Client: The target is adenine phosphoribosyltransferase from bacteria, an enzyme that recycles adenine into AMP; the chain shown may be one domain of it. The binder is a 67-residue miniprotein.
Target sequence: MNLLKEKIDQTIENIPDFPSEGIQYKDISPLFLDPVLSREIIQGFTEKAKGKVDLVCGIESRGFLYGVQIAHELNIPFVMIRKAGKLPPPIVAQTYELEYGSATIELKENVIQPGMRVMIHDDVLATGGTAEAAAWLVEKCGGVVTQFSFIAALNYLEGEKKLKSFTEDIVCLTSY
Starting binder, the first reference: SEEERERKLREISEIMDDFGPDNIILDGRPATALELYRGGFKRVVIIIFSPDEAAELVRKIEAVLAQ

Computed backbone of the complex, before any changes:
């Protein structure tokens, strides 16, 4: 029985017409107000990561919130992946295409050692585009992406396909 | 103009990427910059924990559309 998924789904709030008419605001902040559920969430991630992961990368900035907790529960380092210009040099950078234009993400040089097994963590999986870019960045540093983790997935199959080129180990605690 | 249209679409794409494009949903899938350009935020789902970030996303994109 997937009791953790049910608890997460019951805790996320749906607020109509915020910030303006026609928008449905899906508020995940109540998860962070519940320390018991948050501990269960962390345990849900760490149970699937034990023995497979040497370092956690959290994607800016929502991947930091549970990402650092996952890493520290596993007694391994946490590293921020940030948008260009947010980290002081020296850094490693990866540019990726947007629908229109491009963007660049960065991480600190020399924090990922060659062969390290890396979990990439963020709050939501849909297209997986940002997570894919993060995986390219990790590989550029010589790391191996062995797991992706997310709180929730929207079209899991489509995003999952993109990320499976790196690893089959893709963890999502709930879907919508 | 076509140049102005292309600039607005690039700005919208960049704003969406800064916010987290996977967290902006239209018709059960991630919204595109073109869809927001054409129709604004009608029937959009925003999934986030920070109401200030959601408000800023809307404000920034609406400002681009109004240019």
């Amino acid at each position: 029985m997937n009791l953790l998924k049910e608890k997460i789904d019951q805790t996320i709030e749906n607020i109509p017409d915020f910030p303006s008419e026609g928008i449905q605001y899906k508020d995940i902040s109540p998860l962070f107000l519940d320390p018991v559920l948050s501990r269960e969430i962390i345990q849900g991630f760490t149970e699937k990561a034990k023995g497979k992961v040497d370092l956690v990368c959290g994607i800016e900035s929502r991947g930091f919130l549970y990402g650092v907790q996952i890493a520290h529960e596993l007694n391994i380092p946490f590293v921020m992946i940030r948008k260009a210009g947010k980290l002081p040099p020296p850094i490693v950078a990866q540019t990726y295409e947007l629908e229109y234009g491009s963007a660049t993400i960065e991480l600190k040089e020399n924090v990922i050692q060659p062969g390290m097994r890396v979990m990439i963590h963020d709050d939501v999986l849909a297209t997986g585009g940002t997570a894919e870019a993060a995986a390219w960045l990790v590989e550029k540093c010589g790391g191996v992406v062995t797991q992706f983790s997310f709180i929730a997935a929207l079209n899991y199959l489509e995003g999952e396909k993109k990320l499976k080129s790196f690893t089959e180990d893709i963890v999502c605690l709930t879907s919508y | 103009s076509e140049e102005e249209r292309e600039r607005k679409l690039r700005e919208i794409s960049e704003i969406m990427d800064d916010f987290g494009p996977d967290n902006i949903i239209l018709d059960g899938r991630p919204a595109t910059a073109l869809e927001l350009y054409r129709g604004g935020f009608k029937r959009v789902v925003i999934i986030i924990f920070s109401p200030d970030e959601a408000a800023e996303l809307v404000r920034k994109i609406e400002a681009v559309l109004a240019q």
What does the site look like?

Consultant: Its center is an exposed target strand, Q24 to I28, which the binder's own strand, V45 to I48, pairs with backbone to backbone. On one side, the target offers Y100 and its neighbors L98 and E99, with K83 and Y96 close by; the binder's first helix covers these. On the other, target F18 and P19 meet the binder's third helix. Target R62 and the loop from D123 to G128 complete the site, facing the binder's loops.

Client: How is each variant judged?

Consultant: Nothing here has been tested at the bench: the structures are modelled, and each effect is read from how a structure prediction model scores the interface. Each variant is compared with the reference, the best design so far, and replaces it only if it comes out ahead.

Client: Start with S13→E + I25→A. In the reference, S13, on helix 1, lies against target L98 and Y100 and its side chain hydrogen-bonds to the backbone of Y100. I25, in a loop, rests on target L154.

Consultant: This variant comes out far behind in the prediction, and the reference stands. The model finds no dependable placement for either new residue, so there are no new contacts to interpret, and the pair can't be separated.

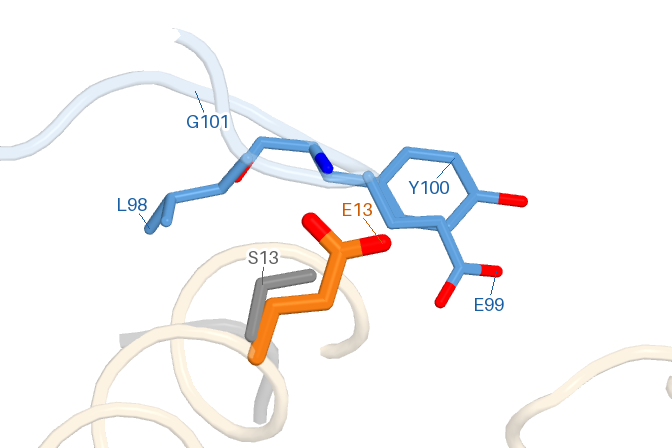
Close-up of S13→E, laid onto the earlier design's pose, with the old side chain gray, the new one orange and target residues L98, E99, Y100 and G101 blue. Throughout, dashed lines are the polar contacts of just the one model drawn; the text goes by what most predictions agree on, which may be fewer bonds.

Client: Now S13→E + I48→G. I48 is on the central strand: its backbone pairs with target K26 and I28 and also bonds to Y25, while its side chain lies on Y25 and R62.

Consultant: It comes out ahead in the prediction, so E13 and G48 join the reference. E13 now touches target L98, E99 and Y100, and its side chain hydrogen-bonds to the backbone of E99, Y100 and G101. G48 keeps the pairing with K26 and I28 but gives up the side-chain contacts. A likely factor is the longer, acidic E13 reaching more of the target's backbone, though the two substitutions arrive together and the credit stays shared.

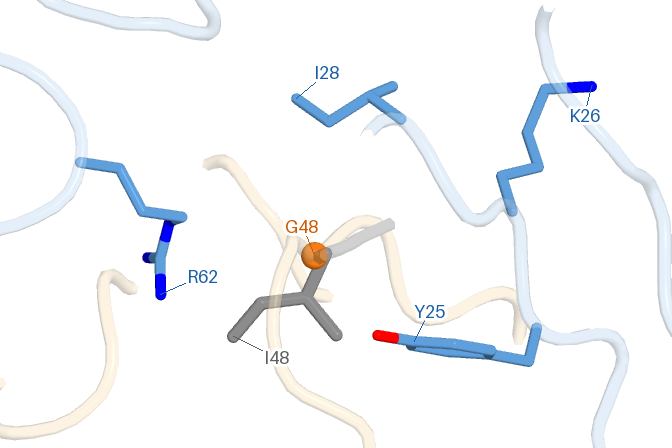
Close-up of I48→G beside target residues Y25, K26, I28 and R62.

Client: Next, L9→N + F49→Y. L9 sits on helix 1 against target Y100. F49, in the loop after the strand, packs among target I28, F32, R62 and L65.

Consultant: Far behind in the prediction; the reference is unchanged. The modelled pose is too uncertain to give contacts for N9 or Y49. Losing a greasy side chain at Y100 may hurt, but this variant alone can't say which substitution matters.

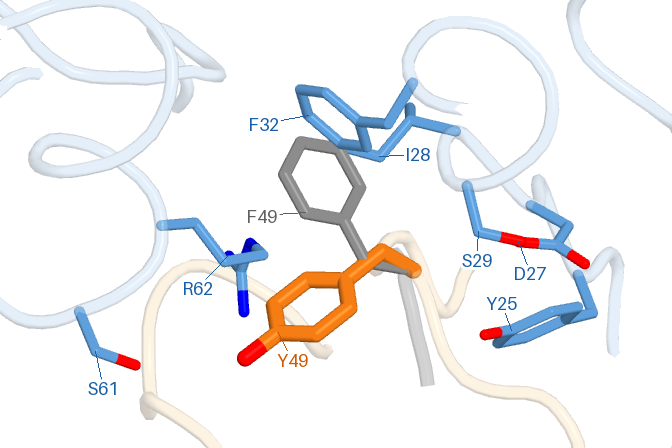
Close-up of F49→Y near target residues Y25, D27, I28, S29, F32, S61 and R62.

Client: What about F49→D by itself, at that same spot among I28, F32, R62 and L65?

Consultant: This one comes out ahead in the prediction, and D49 is carried forward. D49 touches target I28, S29 and R62, leaving F32 and L65. The probable reason is charge: an acidic side chain suits a place beside the positive R62, even though the model shows no distinct salt bridge there.

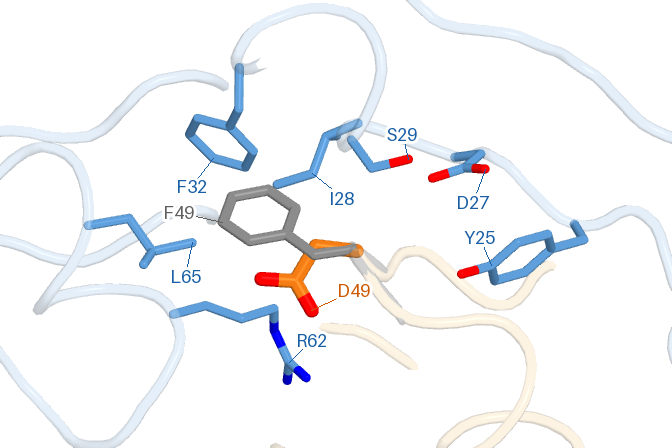
Close-up of F49→D with target residues Y25, D27, I28, S29, F32, R62 and L65.

Client: Then E6→R + A55→E. E6, near the start of helix 1, only grazes target Y100. A55, on helix 3, sits against target P19.

Consultant: The variant comes out level with the reference, which stays. R6 has no lasting contact with the target, while E55 spreads over F18 and P19. Position 6 has little contact to lose, which fits the small effect.

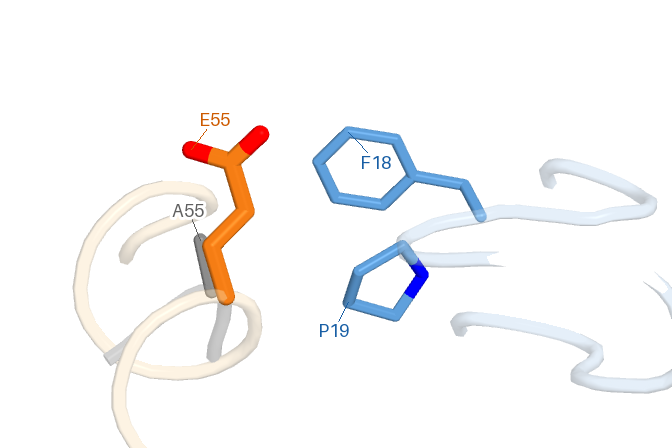
Close-up of A55→E against target residues F18 and P19.

Client: V44→N + A54→W? V44 leads into the strand and pairs through its backbone with target G22 and Q24. A54, on helix 3, touches target Y25.

Consultant: It comes out far behind in the prediction and isn't adopted. Neither new residue has a trustworthy position in the model. Tryptophan is much bulkier than alanine and may not fit against Y25, but V44→N could share the blame.

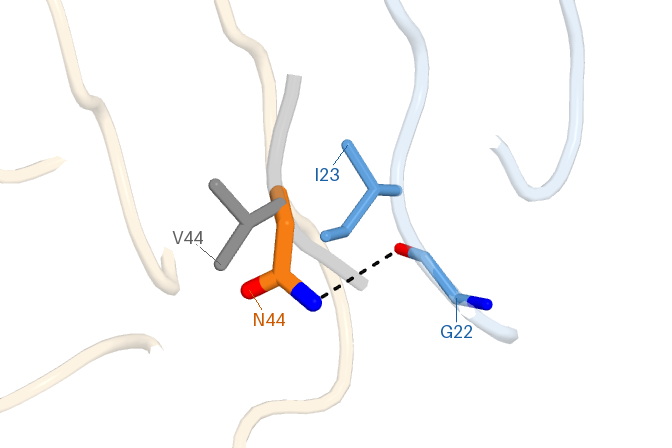
Close-up of V44→N by target residues G22 and I23.

Client: Next is D18→E + I25→A. D18, on helix 1, has only a glancing contact with target K83, and I25 still rests on L154.

Consultant: Level again, so the reference keeps D18 and I25. E18 forms a salt bridge with target K86, and A25 has only slight contact with L154. A gain in charge pairing may offset the lost packing. I25→A is tolerated here, unlike in its first pairing, where the reference was different.

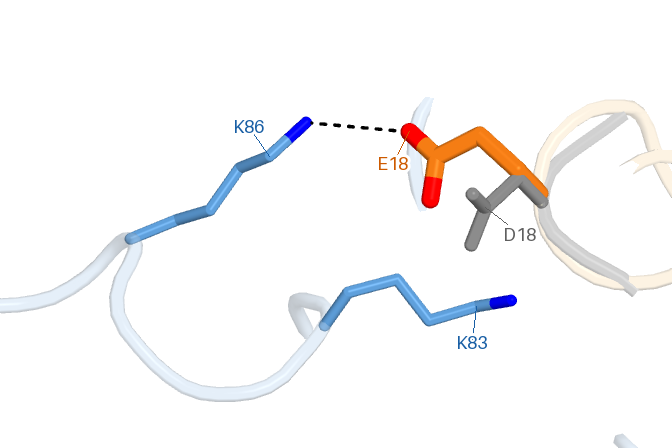
Close-up of D18→E with target residues K83 and K86.

Client: And A54→Y + E62→H? A54 touches target Y25; E62, further along helix 3, just reaches target S20.

Consultant: Far behind in the prediction; the reference holds. Y54 actually gains neighbors, lying on target F18, P19 and Y25, while H62 loses its slight contact. The listed contacts don't explain so large a drop.

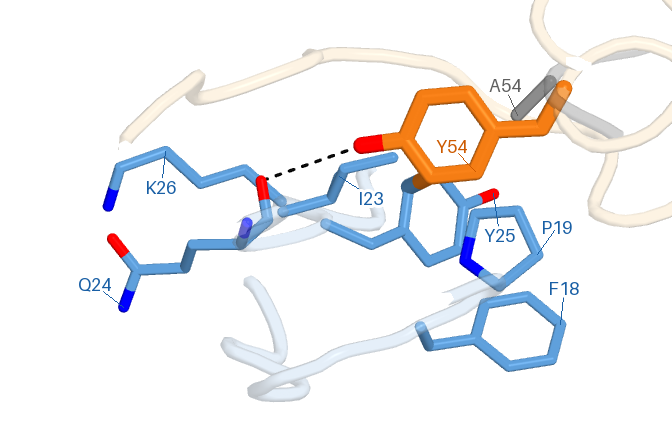
Close-up of A54→Y among target residues F18, P19, I23, Q24, Y25 and K26.

Client: Turn to the loops: G20→D + P30→L. G20 brushes target R62, and P30 packs on target A126, T127, L154 and Y156.

Consultant: The variant comes out far behind in the prediction and is dropped. The model offers no reliable pose for D20 or L30, so the cause remains open. Glycine and proline both shape a chain's backbone, so replacing either could disturb the loop.

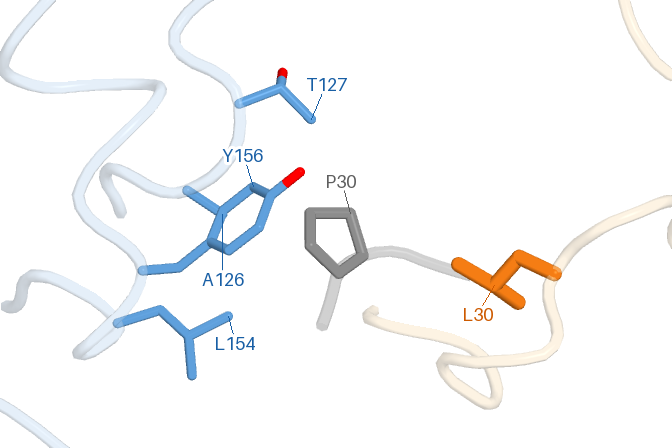
Close-up of P30→L, laid onto the earlier design's pose, near target residues A126, T127, L154 and Y156.

Client: L9→H alone, then, at the helix 1 position that packs on Y100?

Consultant: By itself this substitution comes out far behind in the prediction, and L9 stays. H9 still lies on target Y100, but nearby binder residues loosen: R10 leaves Y100, and E13 loses its packing on E99 and its bond to the backbone of G101. Histidine is more polar than leucine, which probably suits this packed spot less well.

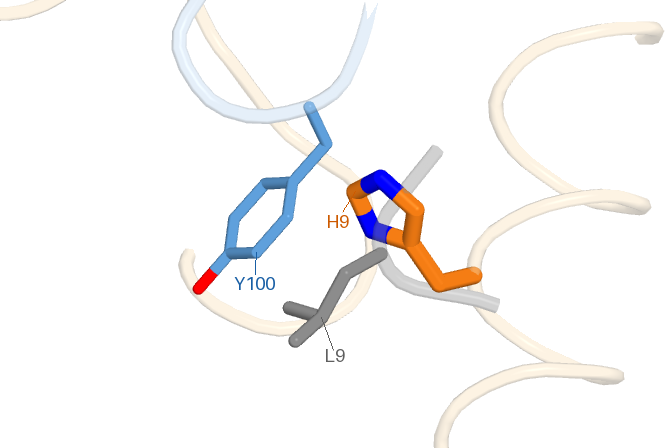
Close-up of L9→H facing target residue Y100.

Client: E13→D + A55→G is next. E13 packs on L98, E99 and Y100, with side-chain bonds to the backbone of E99, Y100 and G101; A55 sits against P19.

Consultant: No real difference in the prediction, so the reference remains. D13 keeps the acid and its bonds to the backbone of target E99 and Y100 but misses G101, as might be expected of a shorter side chain. G55 scarcely meets P19.

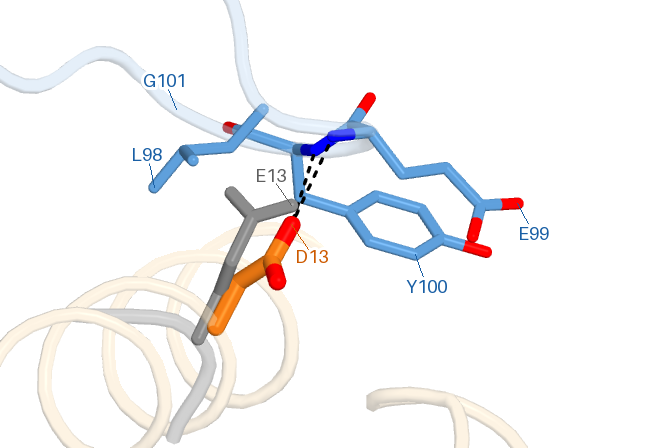
Close-up of E13→D at target residues L98, E99, Y100 and G101.

Client: How about D17→H + R43→N? D17, on helix 1, holds target K83 through a salt bridge and a backbone hydrogen bond; its side chain also bonds to Y96 and lies on L98. R43, in a loop, pairs with target G22 through its backbone.

Consultant: It breaks even with the reference, which is kept. H17 loses both links to K83 but keeps the bond to Y96 and packs on Y96, L98 and A103. N43 keeps its backbone pairing. The aromatic ring's added packing may make up for the lost charge pair.

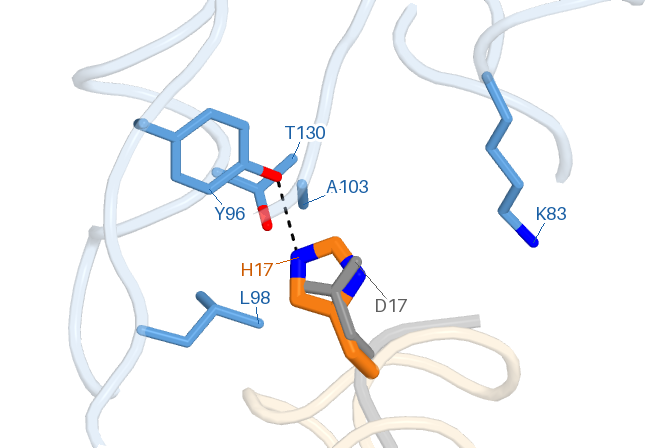
Close-up of D17→H with target residues K83, Y96, L98, A103 and T130.

Client: L34→T + I46→L? L34, on helix 2, has a marginal contact with target Y100. I46, on the strand, packs on I23 and Y25 and pairs by backbone with Q24 and K26.

Consultant: The prediction puts it on a par with the reference, so nothing changes. T34 gains hydrogen bonds to target E99 and Y100. L46 keeps I23 and the strand pairing but leaves Y25. These gains and losses may roughly cancel.

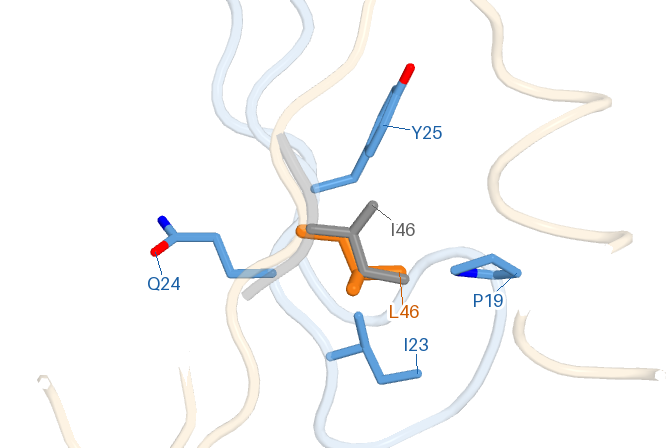
Close-up of I46→L beside target residues P19, I23, Q24 and Y25.

Client: L9→M + N23→Y. L9 packs on Y100; N23, in the loop after helix 1, hydrogen-bonds to target D123 and rests on V124.

Consultant: Far behind in the prediction, so both original residues remain. The model can't place M9 or Y23 with confidence. Tyrosine is far larger than asparagine and may crowd the D123 loop, but the L9 change can't be excluded as a cause.

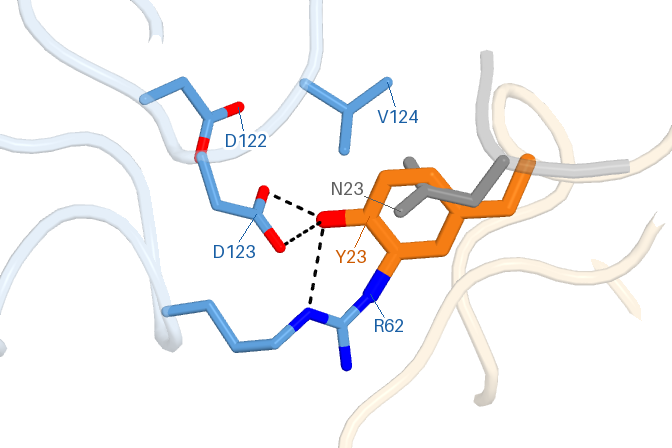
Close-up of N23→Y near target residues R62, D122, D123 and V124.

Client: E13→K on its own, replacing the acid that bonds to the backbone of E99, Y100 and G101?

Consultant: Alone, it comes out behind in the prediction, and E13 stays. K13 still packs on target L98 and Y100 but makes none of those backbone bonds, and the binder's D17 lets go of K83. The lost hydrogen bonds are the likeliest reason; lysine's opposite charge to target E99 doesn't rescue it.

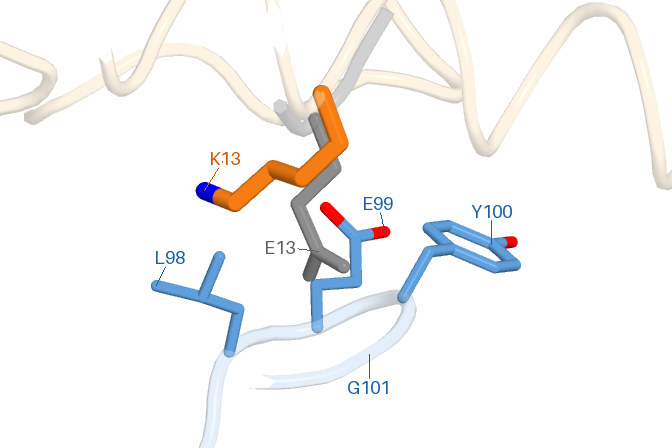
Close-up of E13→K by target residues L98, E99, Y100 and G101.

Client: V45→Y, also alone? V45 is on the binder's strand, with its side chain on target K26.

Consultant: This comes out behind in the prediction, and V45 is retained. Y45 covers both Q24 and K26, so it touches more of the target than valine does. The contacts give no explanation for the loss.

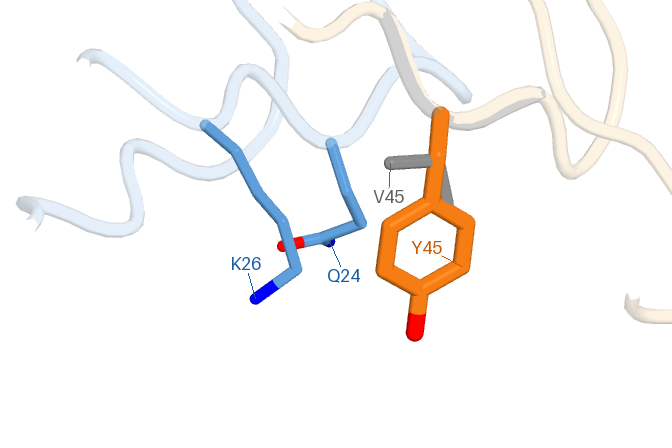
Close-up of V45→Y over target residues Q24 and K26.

Client: Now E13→Y + D49→S. E13 has its bonds to the backbone around Y100, and D49 touches I28, S29 and R62.

Consultant: The pair comes out behind in the prediction; the reference keeps both acids. Y13 packs on target L98 and Y100 without the backbone bonds, and S49 still meets I28 and R62 but carries no charge. Losing two acidic side chains fits the result, though their shares can't be divided.

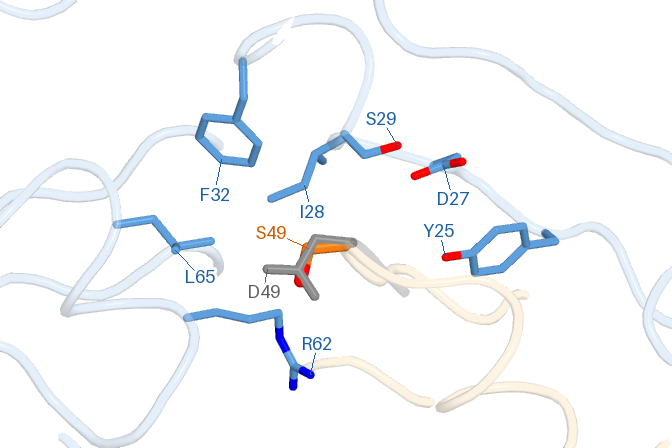
Close-up of D49→S with target residues Y25, D27, I28, S29, F32, R62 and L65.

Client: And I25→A + F41→L? I25 rests on target L154, and F41, in the loop before the strand, packs on target I23.

Consultant: It comes out ahead in the prediction, so A25 and L41 enter the reference. Both keep their old partners, L154 and I23, and the binder's P51 now also touches Y25. Smaller greasy side chains seem to suffice at these two spots, but which one brings the gain is unresolved.

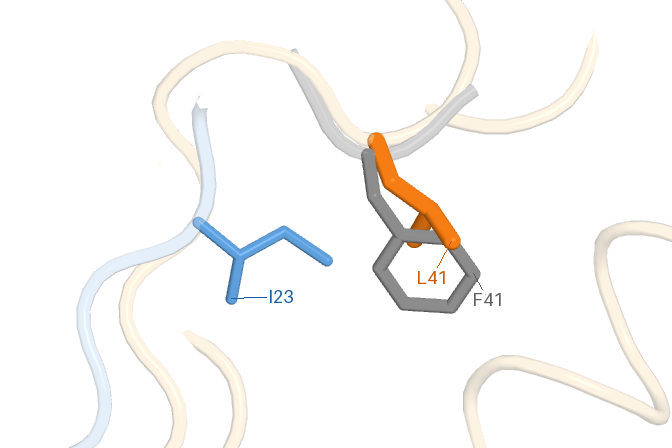
Close-up of F41→L against target residue I23.

Client: Where does that leave the design?

Consultant: That variant is the overall best, and it comes out far ahead of the starting design in the prediction. It carries S13→E, I25→A, F41→L, I48→G and F49→D.
Final binder: SEEERERKLREIEEIMDDFGPDNIALDGRPATALELYRGGLKRVVIIGDSPDEAAELVRKIEAVLAQ

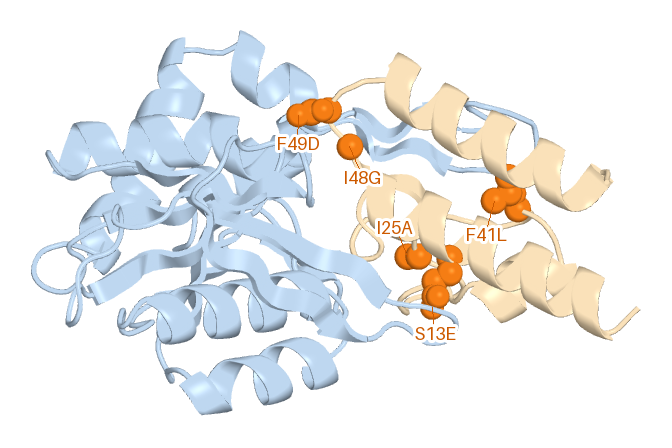
The whole final complex, with the target pale blue, the binder pale orange and the side chains that differ from the start shown as orange spheres.

Client: So what does this target want from a binder?

Consultant: Against Y100, the predictions favor leucine at binder position 9. Histidine alone falls far behind, and asparagine and methionine do so in pairs. At position 13, they favor an acid that can hydrogen-bond to the target backbone from E99 to G101: lysine alone loses ground, tyrosine does so in a pair, and aspartate holds level in another.

Beside target R62, they favor aspartate at position 49. It gains alone over phenylalanine, while tyrosine and serine do poorly in pairs.

Along the target strand, keep the backbone pairing and be wary of bulk. Glycine at 48 belongs to a winning pair, and tyrosine at 45 loses ground alone. Small alanine is the safer choice at 54, since tryptophan and tyrosine both fall far behind, though each has a partner. Position 55 appears more forgiving, with glutamate and glycine both level in pairs.

Around the edges, modest greasy residues at 25 and 41 look sufficient against L154 and I23. The salt bridge from D17 to K83 seems replaceable, as histidine there holds level alongside another change. Changes at G20, N23, P30 and V44 all sit in variants that fall far behind, so the predictions favor leaving them alone, without showing which of them matters.